Substitutions in a minibinder against a DUF2058 domain-containing protein

The target is a bacterial DUF2058 domain-containing protein, possibly just one domain of it. Its binding site combines strands, a helix and loops, including the end of the chain.

Target sequence: MGNPFQDQLLKAGLVNKKQANKVKREKHLNRKQKKEDSSVQISSRAREEQAAQAERNRELNRKHAAEKLQREQKAQVKQLIEQNKLDRDDSGDPYHFVVQSKIERIFVSEEMTEQLSRGQLAIVKSGDGYEVVPAKVAQQIMSRDKNSVIAFHGSF

Starting binder, 84 residues: MKIKKKKKKSKLYKKLMEEFMKEMKKLMESFEEEIEEAIEENEGDEEVSEEEIEKLFDEFEEALLNSVFRPFIYKFRKLLRALQ

Folding the sequences together gives this model.
């Protein structure tokens, strides 16, 4: 009744089934681990690309906003000059001042010369020329575009 | 407090002297540049060069008076009146 041949057949069947299950389990575990690693890398790369694009968009928006502000301030300066420029006496005396390492001149009355020297008036750049404005207006212009104020002695 | 008043006036005087020196430096640099340009344009006509040089001195003197000295003297007199 205890047949060794029968025992050998049972052992051979059990060993093959256990080895087959072990191999399946290891393959399944390895494939699952690889799939999870690849998914994490793809998600991380996508998040990095979105962050990089968002930063480029924010930088472009900041640049455009700064350019718009500058144009608006220059337009305001132009309006301030046109609304407040004083009439000048073309037959008056030359008033000399320095601009960008050059000595420039405009013609003004004697009274206007004194007012410029005392800082009650200022010289501002308008297009290719110069205009004279009250000191208060020059301060408004300077707060928007200081490079438009050429000669102003009222700061003290 | 007299110490605060003295310090404020010393600071204002120093600021005024710094502004004067800055404006003088700008004018001197501009004058030097214009003189150099005039020398380069001089082609040996002494009468034309002399007239150009005199014109540059006249412009320098007027700029010195209007843009440097008159503003400085006005501000300095204003500071002195505040001491009284």
């Amino acid at each position: 009744m205890g047949n060794p041949f029968q025992d050998q057949l049972l052992k051979a069947g059990l060993v093959n089934k256990k080895q087959a299950n072990k191999v399946k389990r290891e393959k399944h575990l390895n494939r699952k681990q690889k799939k999870e690693d690849s998914s994490v890398q793809i998600s991380s790369r996508a998040r990095e690309e979105q962050a990089a694009q968002a930063e480029r968009n924010r930088e472009l928006n900041r640049k455009h906003a700064a350019e718009k502000l500058q144009r608006e301030q220059k337009a305001q300066v132009k309006q301030l000059i046109e609304q407040n420029k004083l009439d000048r006496d073309d037959s008056g005396d030359p008033y000399h001042f320095v601009v960008q390492s050059k000595i420039e001149r405009i013609f003004v009355s004697e009274e206007m010369t004194e007012q410029l020297s005392r800082g009650q008036l200022a010289i501002v750049k308008s297009g290719d020329g110069y205009e004279v404005v009250p000191a208060k207006v020059a301060q408004q212009i300077m707060s928007r575009d200081k490079n438009s104020v050429i000669a102003f002695h009222g700061s003290f | 407090m007299k110490i605060k008043k003295k310090k404020k006036k010393s600071k204002l005087y120093k600021k005024l002297m710094e502004e004067f020196m800055k404006e003088m430096k700008k004018l001197m640099e501009s004058f030097e540049e214009e003189i150099e340009e005039a020398i380069e344009e001089n082609e040996g006509d002494e009468e034309v060069s002399e007239e150009e040089i005199e014109k540059l001195f006249d412009e320098f003197e007027e700029a010195l008076l209007n843009s440097v000295f008159r503003p400085f003297i006005y501000k300095f007199r204003k500071l002195l009146r505040a001491l009284q």

The binder's first helix lies against target Val98, Ser101, Lys102, Ile103 and Phe156. Its second meets target Tyr95, His96, Ser117, Arg118 and His153. All structures and effects here come from comparing computed models, not from measurement. Each mutant is made from the current lead, the best design so far.

What is the expected outcome of serine in place of binder Lys26, together with isoleucine in place of Pro71?

Prediction: Binding is likely impaired, so the starting design stays. Lys26 only grazes target Val98, while Pro71 rests against target Ser117 and His153. The mutant cannot be placed reliably on the target. Branched isoleucine may fit poorly where the compact ring sits, but neither substitution is tested alone.

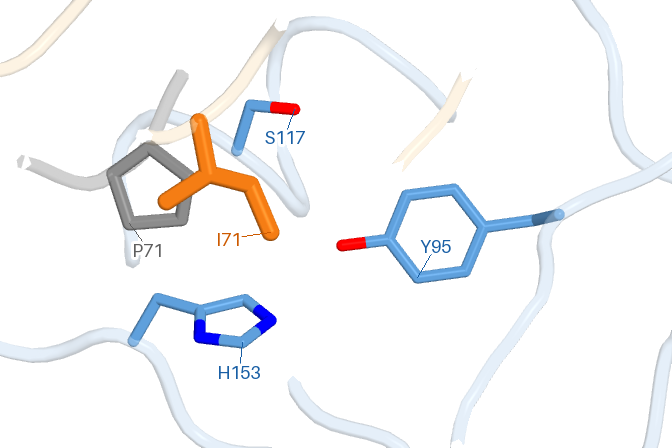
Isoleucine (orange) in place of binder Pro71 (gray), with target Tyr95, Ser117 and His153 in blue. These views use one predicted model apiece and draw its polar contacts as dashes; the description keeps to bonds found in a majority of the models.

Is aspartate in place of binder Glu37 likely to strengthen binding?

Prediction: No, it is probably neutral, and it is not kept. Glu37, on the first helix, forms a salt bridge with target Lys102. The shorter aspartate makes no lasting contact, which suggests that the bridge contributes little.

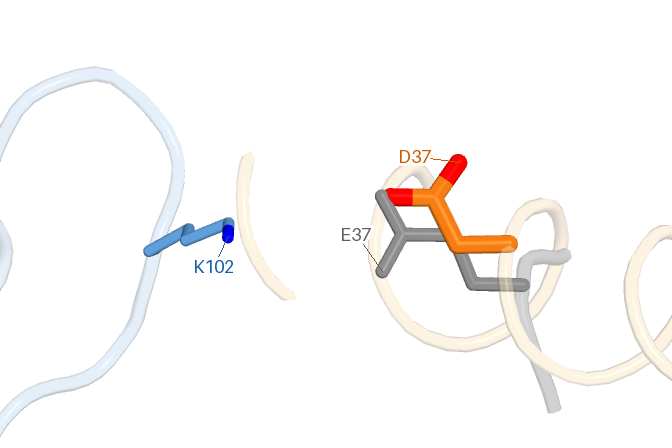
Aspartate in place of binder Glu37, with target Lys102.

If the binder carried alanine in place of Ser30, would binding get stronger?

Prediction: Yes, it should, and this mutant becomes the current lead. Serine sits against target Val98 and Ser101; alanine keeps both and adds target Lys102. A small, nonpolar side chain that favors helices may let the first helix settle more snugly here.

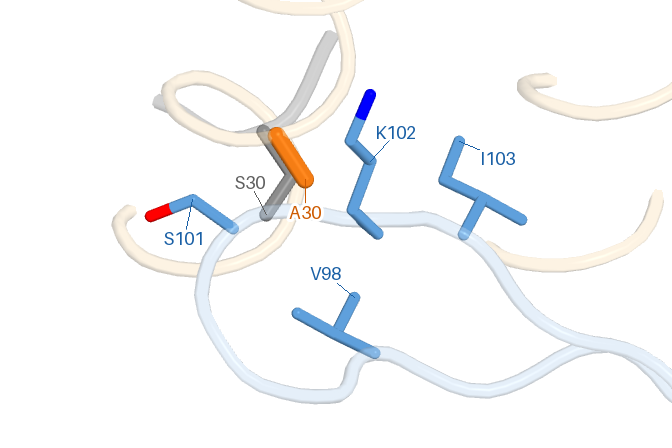
Alanine in place of binder Ser30, with target Val98, Ser101, Lys102 and Ile103.

Is the mutant with tyrosine in place of binder Arg70 predicted to bind more strongly?

Prediction: No, it appears comparable, so Arg70 stays. Arginine lies against Ser117 on the target's helix, which tyrosine only brushes. Binder Lys75 loses its hydrogen bond to the backbone of target His153, while binder Ala63 gains contact with target Ile103, perhaps in compensation.

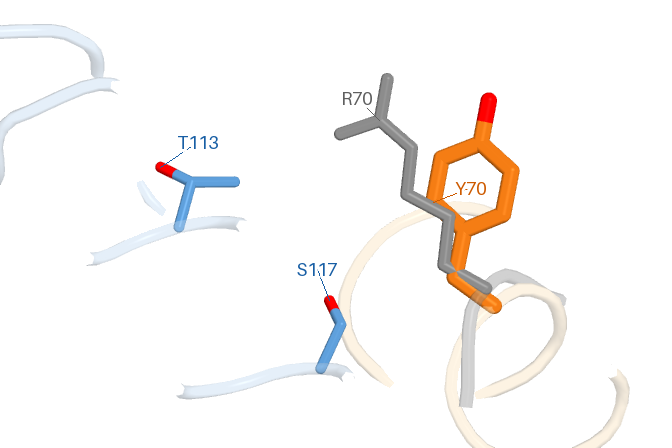
Tyrosine in place of binder Arg70, with target Thr113 and Ser117.

Would tyrosine in place of binder Lys78 disrupt binding?

Prediction: No, it is expected to enhance binding and is carried forward. Neither side chain at this second-helix position holds a steady contact with the target. Elsewhere, binder Glu62 gains a hydrogen bond to the backbone of target His96, and binder Asn66 meets target Thr113. However, binder Lys15 leaves target Phe156, and binder Lys55 nears the similarly charged target Arg105. Any benefit seems indirect, and the contacts do not settle its cause.

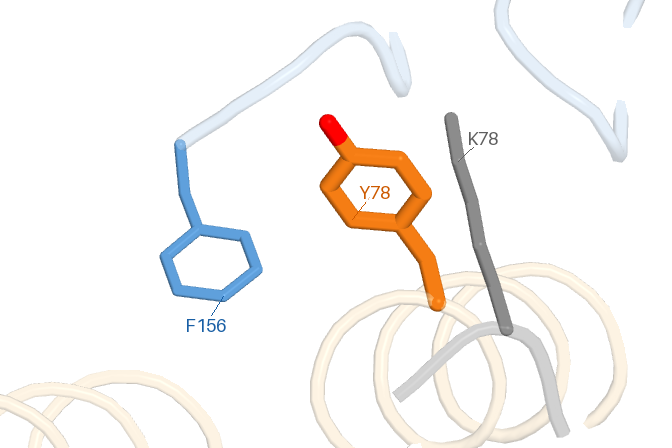
Tyrosine in place of binder Lys78, with target Phe156.

With asparagine in place of Glu62, does the binder hold the target more tightly than the current lead does?

Prediction: Yes, modelled binding is tighter, and Asn62 is kept. Both residues lie against target His96 and hydrogen bond to its side chain and backbone. Asparagine also bonds to the backbone of target Pro94. Its amide can donate as well as accept hydrogen bonds, which probably suits this strand better than a carboxylate. The gain comes although binder Glu59 loses a salt bridge to target Arg105, binder Asn66 leaves target Thr113, and binder Ser67 loses a hydrogen bond to target Tyr95.

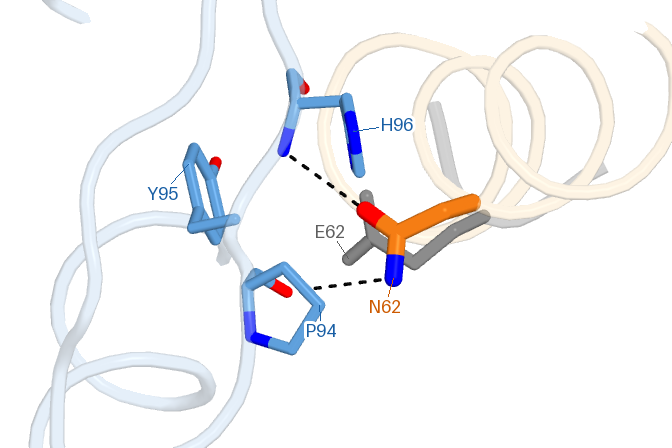
Asparagine in place of binder Glu62, with target Pro94, Tyr95 and His96.

What is the expected outcome of histidine in place of binder Ala30?

Prediction: Binding is likely to be severely impaired, so Ala30 stays. Alanine nestles among target Val98, Ser101 and Lys102, whereas the histidine mutant has no dependable bound arrangement. Given alanine's advantage over serine, the likely explanation is a space too tight for a ring.

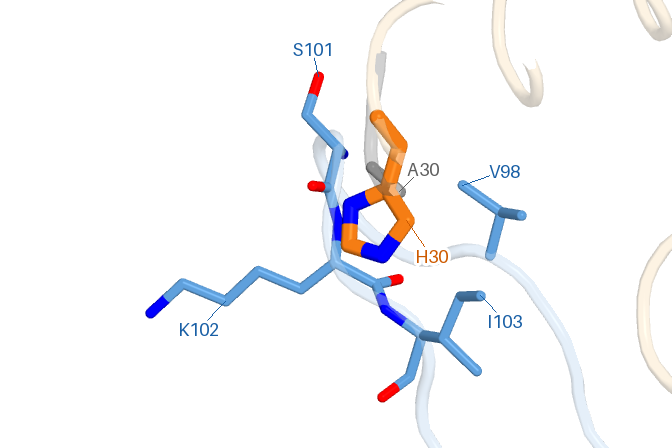
Histidine in place of binder Ala30, with target Val98, Ser101, Lys102 and Ile103.

Is asparagine in place of binder Glu33 likely to strengthen binding?

Prediction: No, it is probably neutral and is set aside. Glutamate skims Ser101 in a target loop, and asparagine hydrogen bonds to that residue's backbone. The new bond may merely replace one made with water.

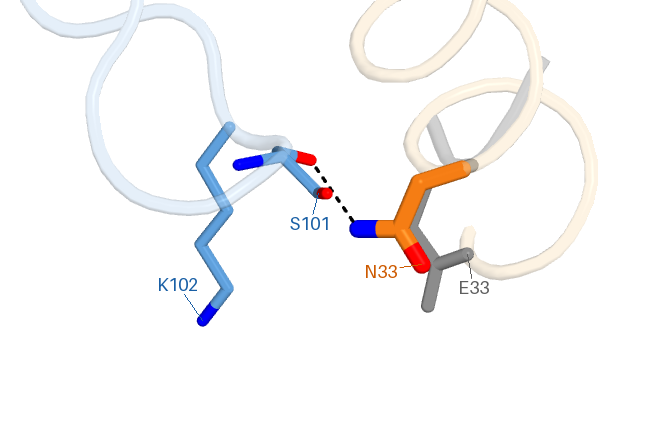
Asparagine in place of binder Glu33, with target Ser101 and Lys102.

If the binder carried arginine in place of Tyr74, would binding get stronger?

Prediction: No, it would probably weaken, so Tyr74 remains. Tyrosine covers Ser117 and Arg118 on the target's helix, and arginine keeps only the latter. Binder Arg70 gains contact with target Ser117, but binder Lys75 leaves target His153. Trading a flat ring for a positive charge beside another arginine plausibly explains the cost.

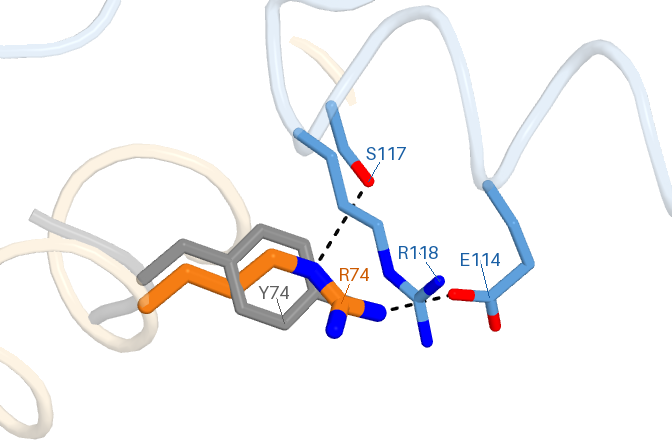
Arginine in place of binder Tyr74, with target Glu114, Ser117 and Arg118.

Is the mutant with arginine in place of binder Lys75 predicted to bind more strongly?

Prediction: No, it appears comparable, and Lys75 stays. Lysine touches target His153. Arginine does too, adding a hydrogen bond to its backbone and reaching target Phe156, while binder Arg70 settles against target Ser117. Extra contacts near the target's chain end may be worth little if that segment is mobile.

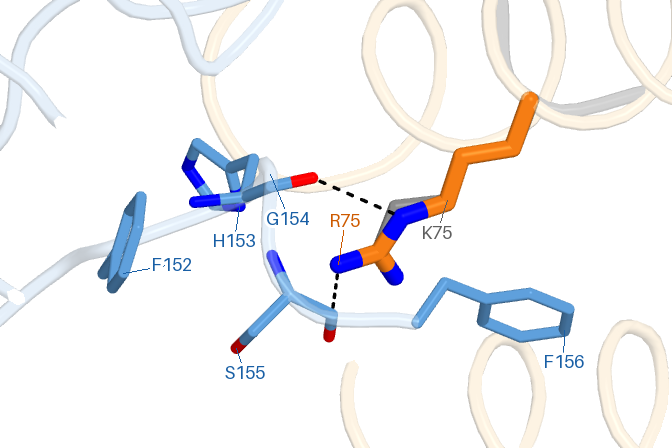
Arginine in place of binder Lys75, with target residues Phe152 through Phe156.

Would glutamine in place of binder Glu59 disrupt binding?

Prediction: No, modelled binding looks undisturbed, and the current lead stands. These similarly sized side chains both reach from the second helix to target His96, so that contact seems not to need a negative charge.

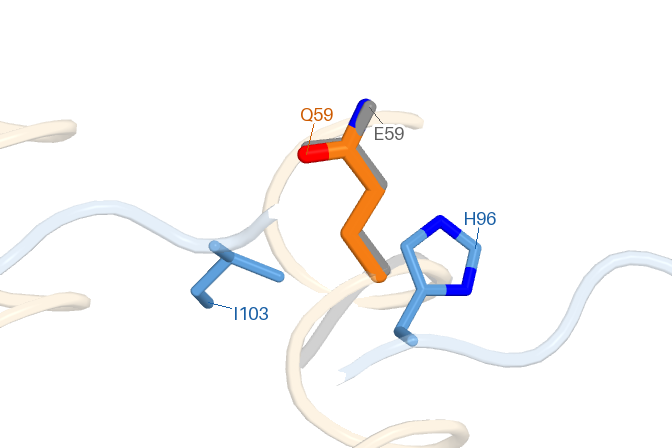
Glutamine in place of binder Glu59, with target His96 and Ile103.

With tyrosine in place of Asn62 and asparagine in place of Arg70, does the binder hold the target more tightly?

Prediction: No, computed binding is weaker, and both are dropped. Tyr62 still touches target His96 but lacks asparagine's hydrogen bonds to it and to target Pro94. Binder position 70 grazes target Ser117 either way, and binder Glu59 regains its salt bridge with target Arg105. The lost hydrogen bonds are a plausible cause, though the pair prevents firm attribution.

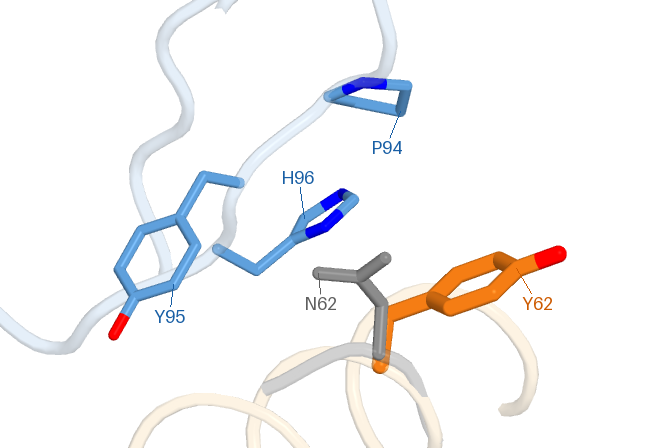
Tyrosine in place of binder Asn62, with target Pro94, Tyr95 and His96.

What is the expected outcome of arginine in place of binder Pro71?

Prediction: Binding is likely much weaker, so Pro71 stays. Proline sits against target Ser117 and His153. Arginine keeps the former, trades the latter for target Tyr95, and bonds to the backbone of target His96. Elsewhere, binder Leu27 leaves target Val98, binder Glu59 shifts from target His96 to Ile103, and binder Asn62 loses its bond to target Pro94. The long side chain seems to push the binder out of position, at a cost that new contacts, including a salt bridge from binder Arg70 to target Glu110, do not repay.

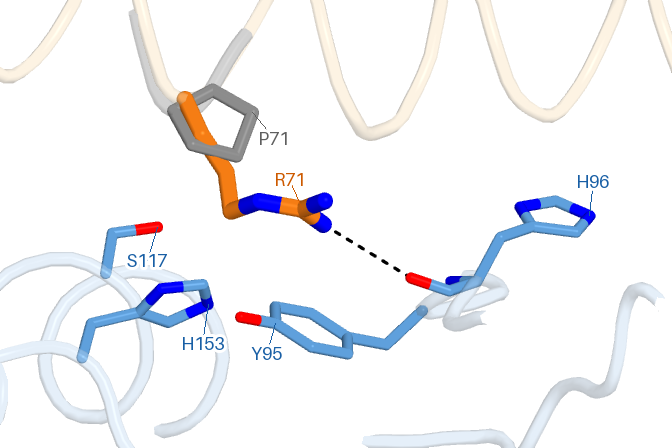
Arginine in place of binder Pro71, with the old binder overlaid on the new pose beside target Tyr95, His96, Ser117 and His153.

Are alanine in place of binder Lys26 and tryptophan in place of Phe60 together likely to strengthen binding?

Prediction: No, they probably weaken it, and neither is kept. Before and after, binder position 26 only brushes target Val98, and position 60 only brushes target Ile103. The contacts explain neither the loss nor which substitution causes it.

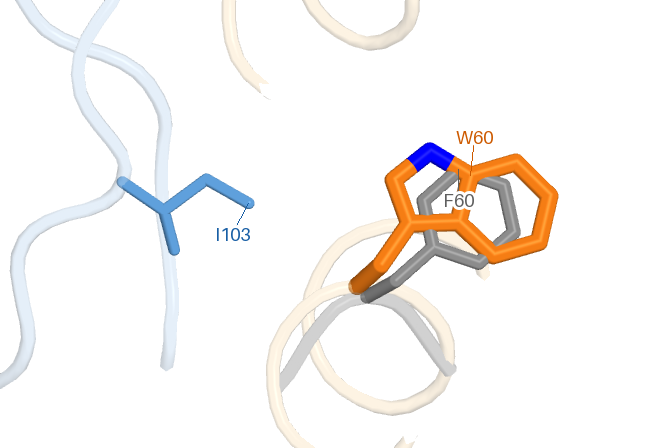
Tryptophan in place of binder Phe60, with target Ile103.

If the binder carried tyrosine in place of Glu19, would binding get stronger?

Prediction: No, it should stay about the same, so Glu19 remains. Glutamate, on the first helix, scarcely reaches target Phe156. Tyrosine hydrogen bonds to target His153, but binder Lys75 loses contact with that histidine, possibly an even exchange.

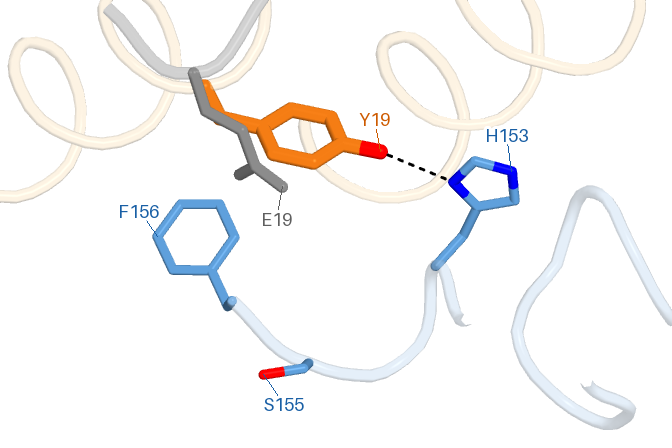
Tyrosine in place of binder Glu19, with target His153, Ser155 and Phe156.

Is the mutant with alanine in place of binder Glu33 predicted to bind more strongly?

Prediction: No, it appears comparable and is not adopted. Both residues make only glancing contact with target Ser101, suggesting that glutamate's length and charge add little here.

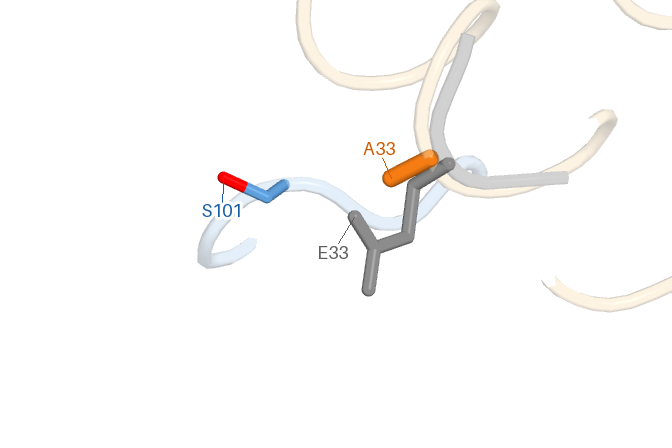
Alanine in place of binder Glu33, with target Ser101.

Would histidine in place of binder Glu33, together with alanine in place of Glu59, disrupt binding?

Prediction: No, the pair is expected to enhance binding, giving a new current lead. His33 rests against target Ser101, which glutamate only skims, and Ala59 preserves the contact with target His96. Fuller packing from the ring, alanine's preference for helices or the removal of negative charge could each help. Neither substitution is tested alone, so the credit belongs to the pair.

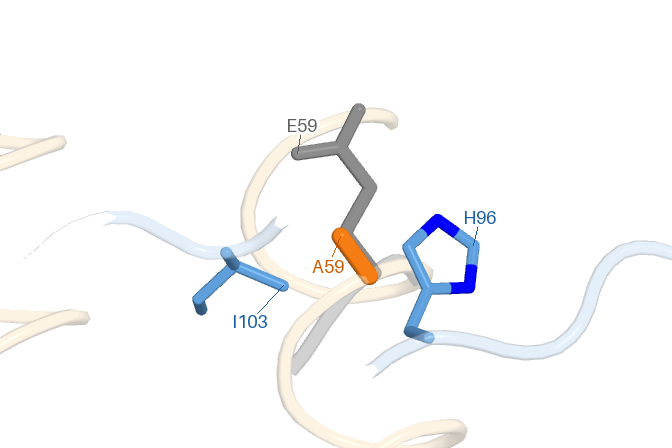
Alanine in place of binder Glu59, with target His96 and Ile103.

With alanine in place of Ser67, does the binder hold the target more tightly than the current lead does?

Prediction: No, modelled binding is essentially unchanged, and Ser67 stays. Serine hydrogen bonds to the backbone of target His96, while alanine lightly touches target Tyr95, His96 and His153. The hydroxyl appears dispensable.

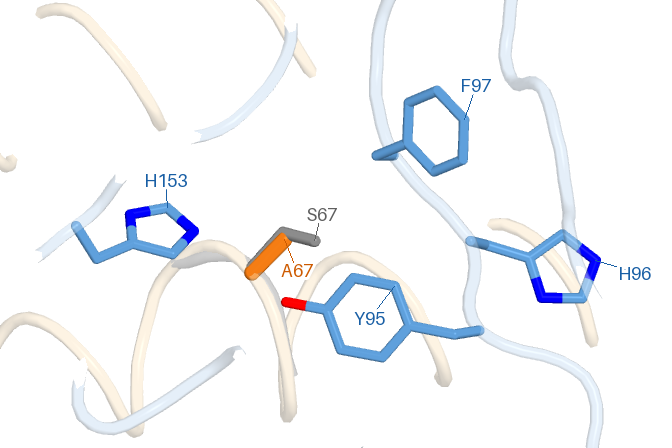
Alanine in place of binder Ser67, with target Tyr95, His96, Phe97 and His153.

What is the expected outcome of aspartate in place of binder Glu34?

Prediction: Binding is likely comparable, so Glu34 stays. Both acids hydrogen bond to the backbone of target Ile103, although aspartate no longer packs against that residue. Binder His33 gains contact with target Lys102, and binder Lys15 leaves target Phe156. Preserving the hydrogen bond may be enough.

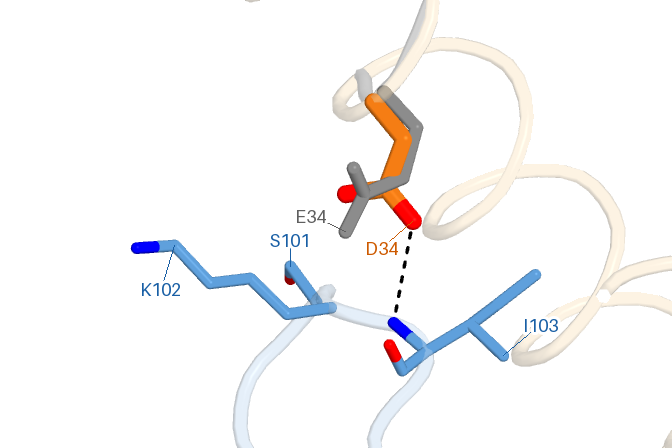
Aspartate in place of binder Glu34, with target Ser101, Lys102 and Ile103.

The best design overall carries Ala30, His33, Ala59, Asn62 and Tyr78. It is predicted to bind far better than the starting design, with a confidently modelled interface.

Final binder: MKIKKKKKKSKLYKKLMEEFMKEMKKLMEAFEHEIEEAIEENEGDEEVSEEEIEKLFDAFENALLNSVFRPFIYKFRYLLRALQ

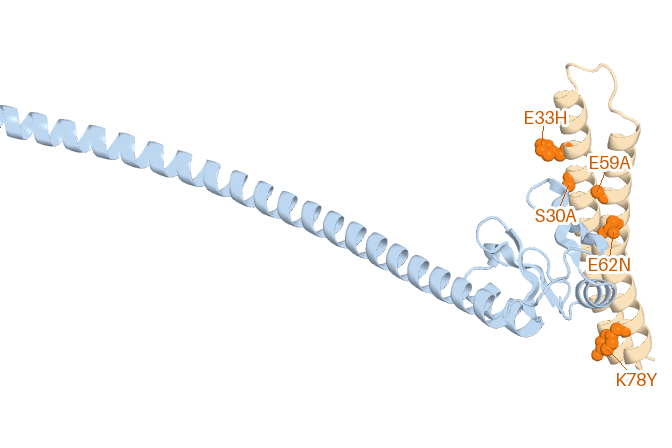
The final complex, with the target pale blue, the binder pale orange and side chains that differ from the start as orange spheres.

The predictions favor a close fit along the target's strands. Binder position 30 does best with alanine against target Val98, Ser101 and Lys102, and position 62 with asparagine, whose amide bonds to target Pro94 and His96. Facing the target's helix, they favor compact Pro71 and aromatic Tyr74. Binder His33 and Ala59 are favored together, and Tyr78 helps without a steady contact of its own. Binder Leu16, Leu27, Ala63 and Asn66 also line the modelled interface, but their preferences are untested.

The predictions argue most strongly against bulk at binder positions 30 and 71, and also against arginine at 74. Tyr62 with Asn70, and Ala26 with Trp60, are disfavored as pairs. Adding a hydrogen bond from binder position 19, 33 or 75 brings no clear predicted gain, and removing the salt bridge at 37 or the hydroxyl at 67 brings no clear loss, so fit at the closely packed positions appears to matter more than accumulating polar contacts.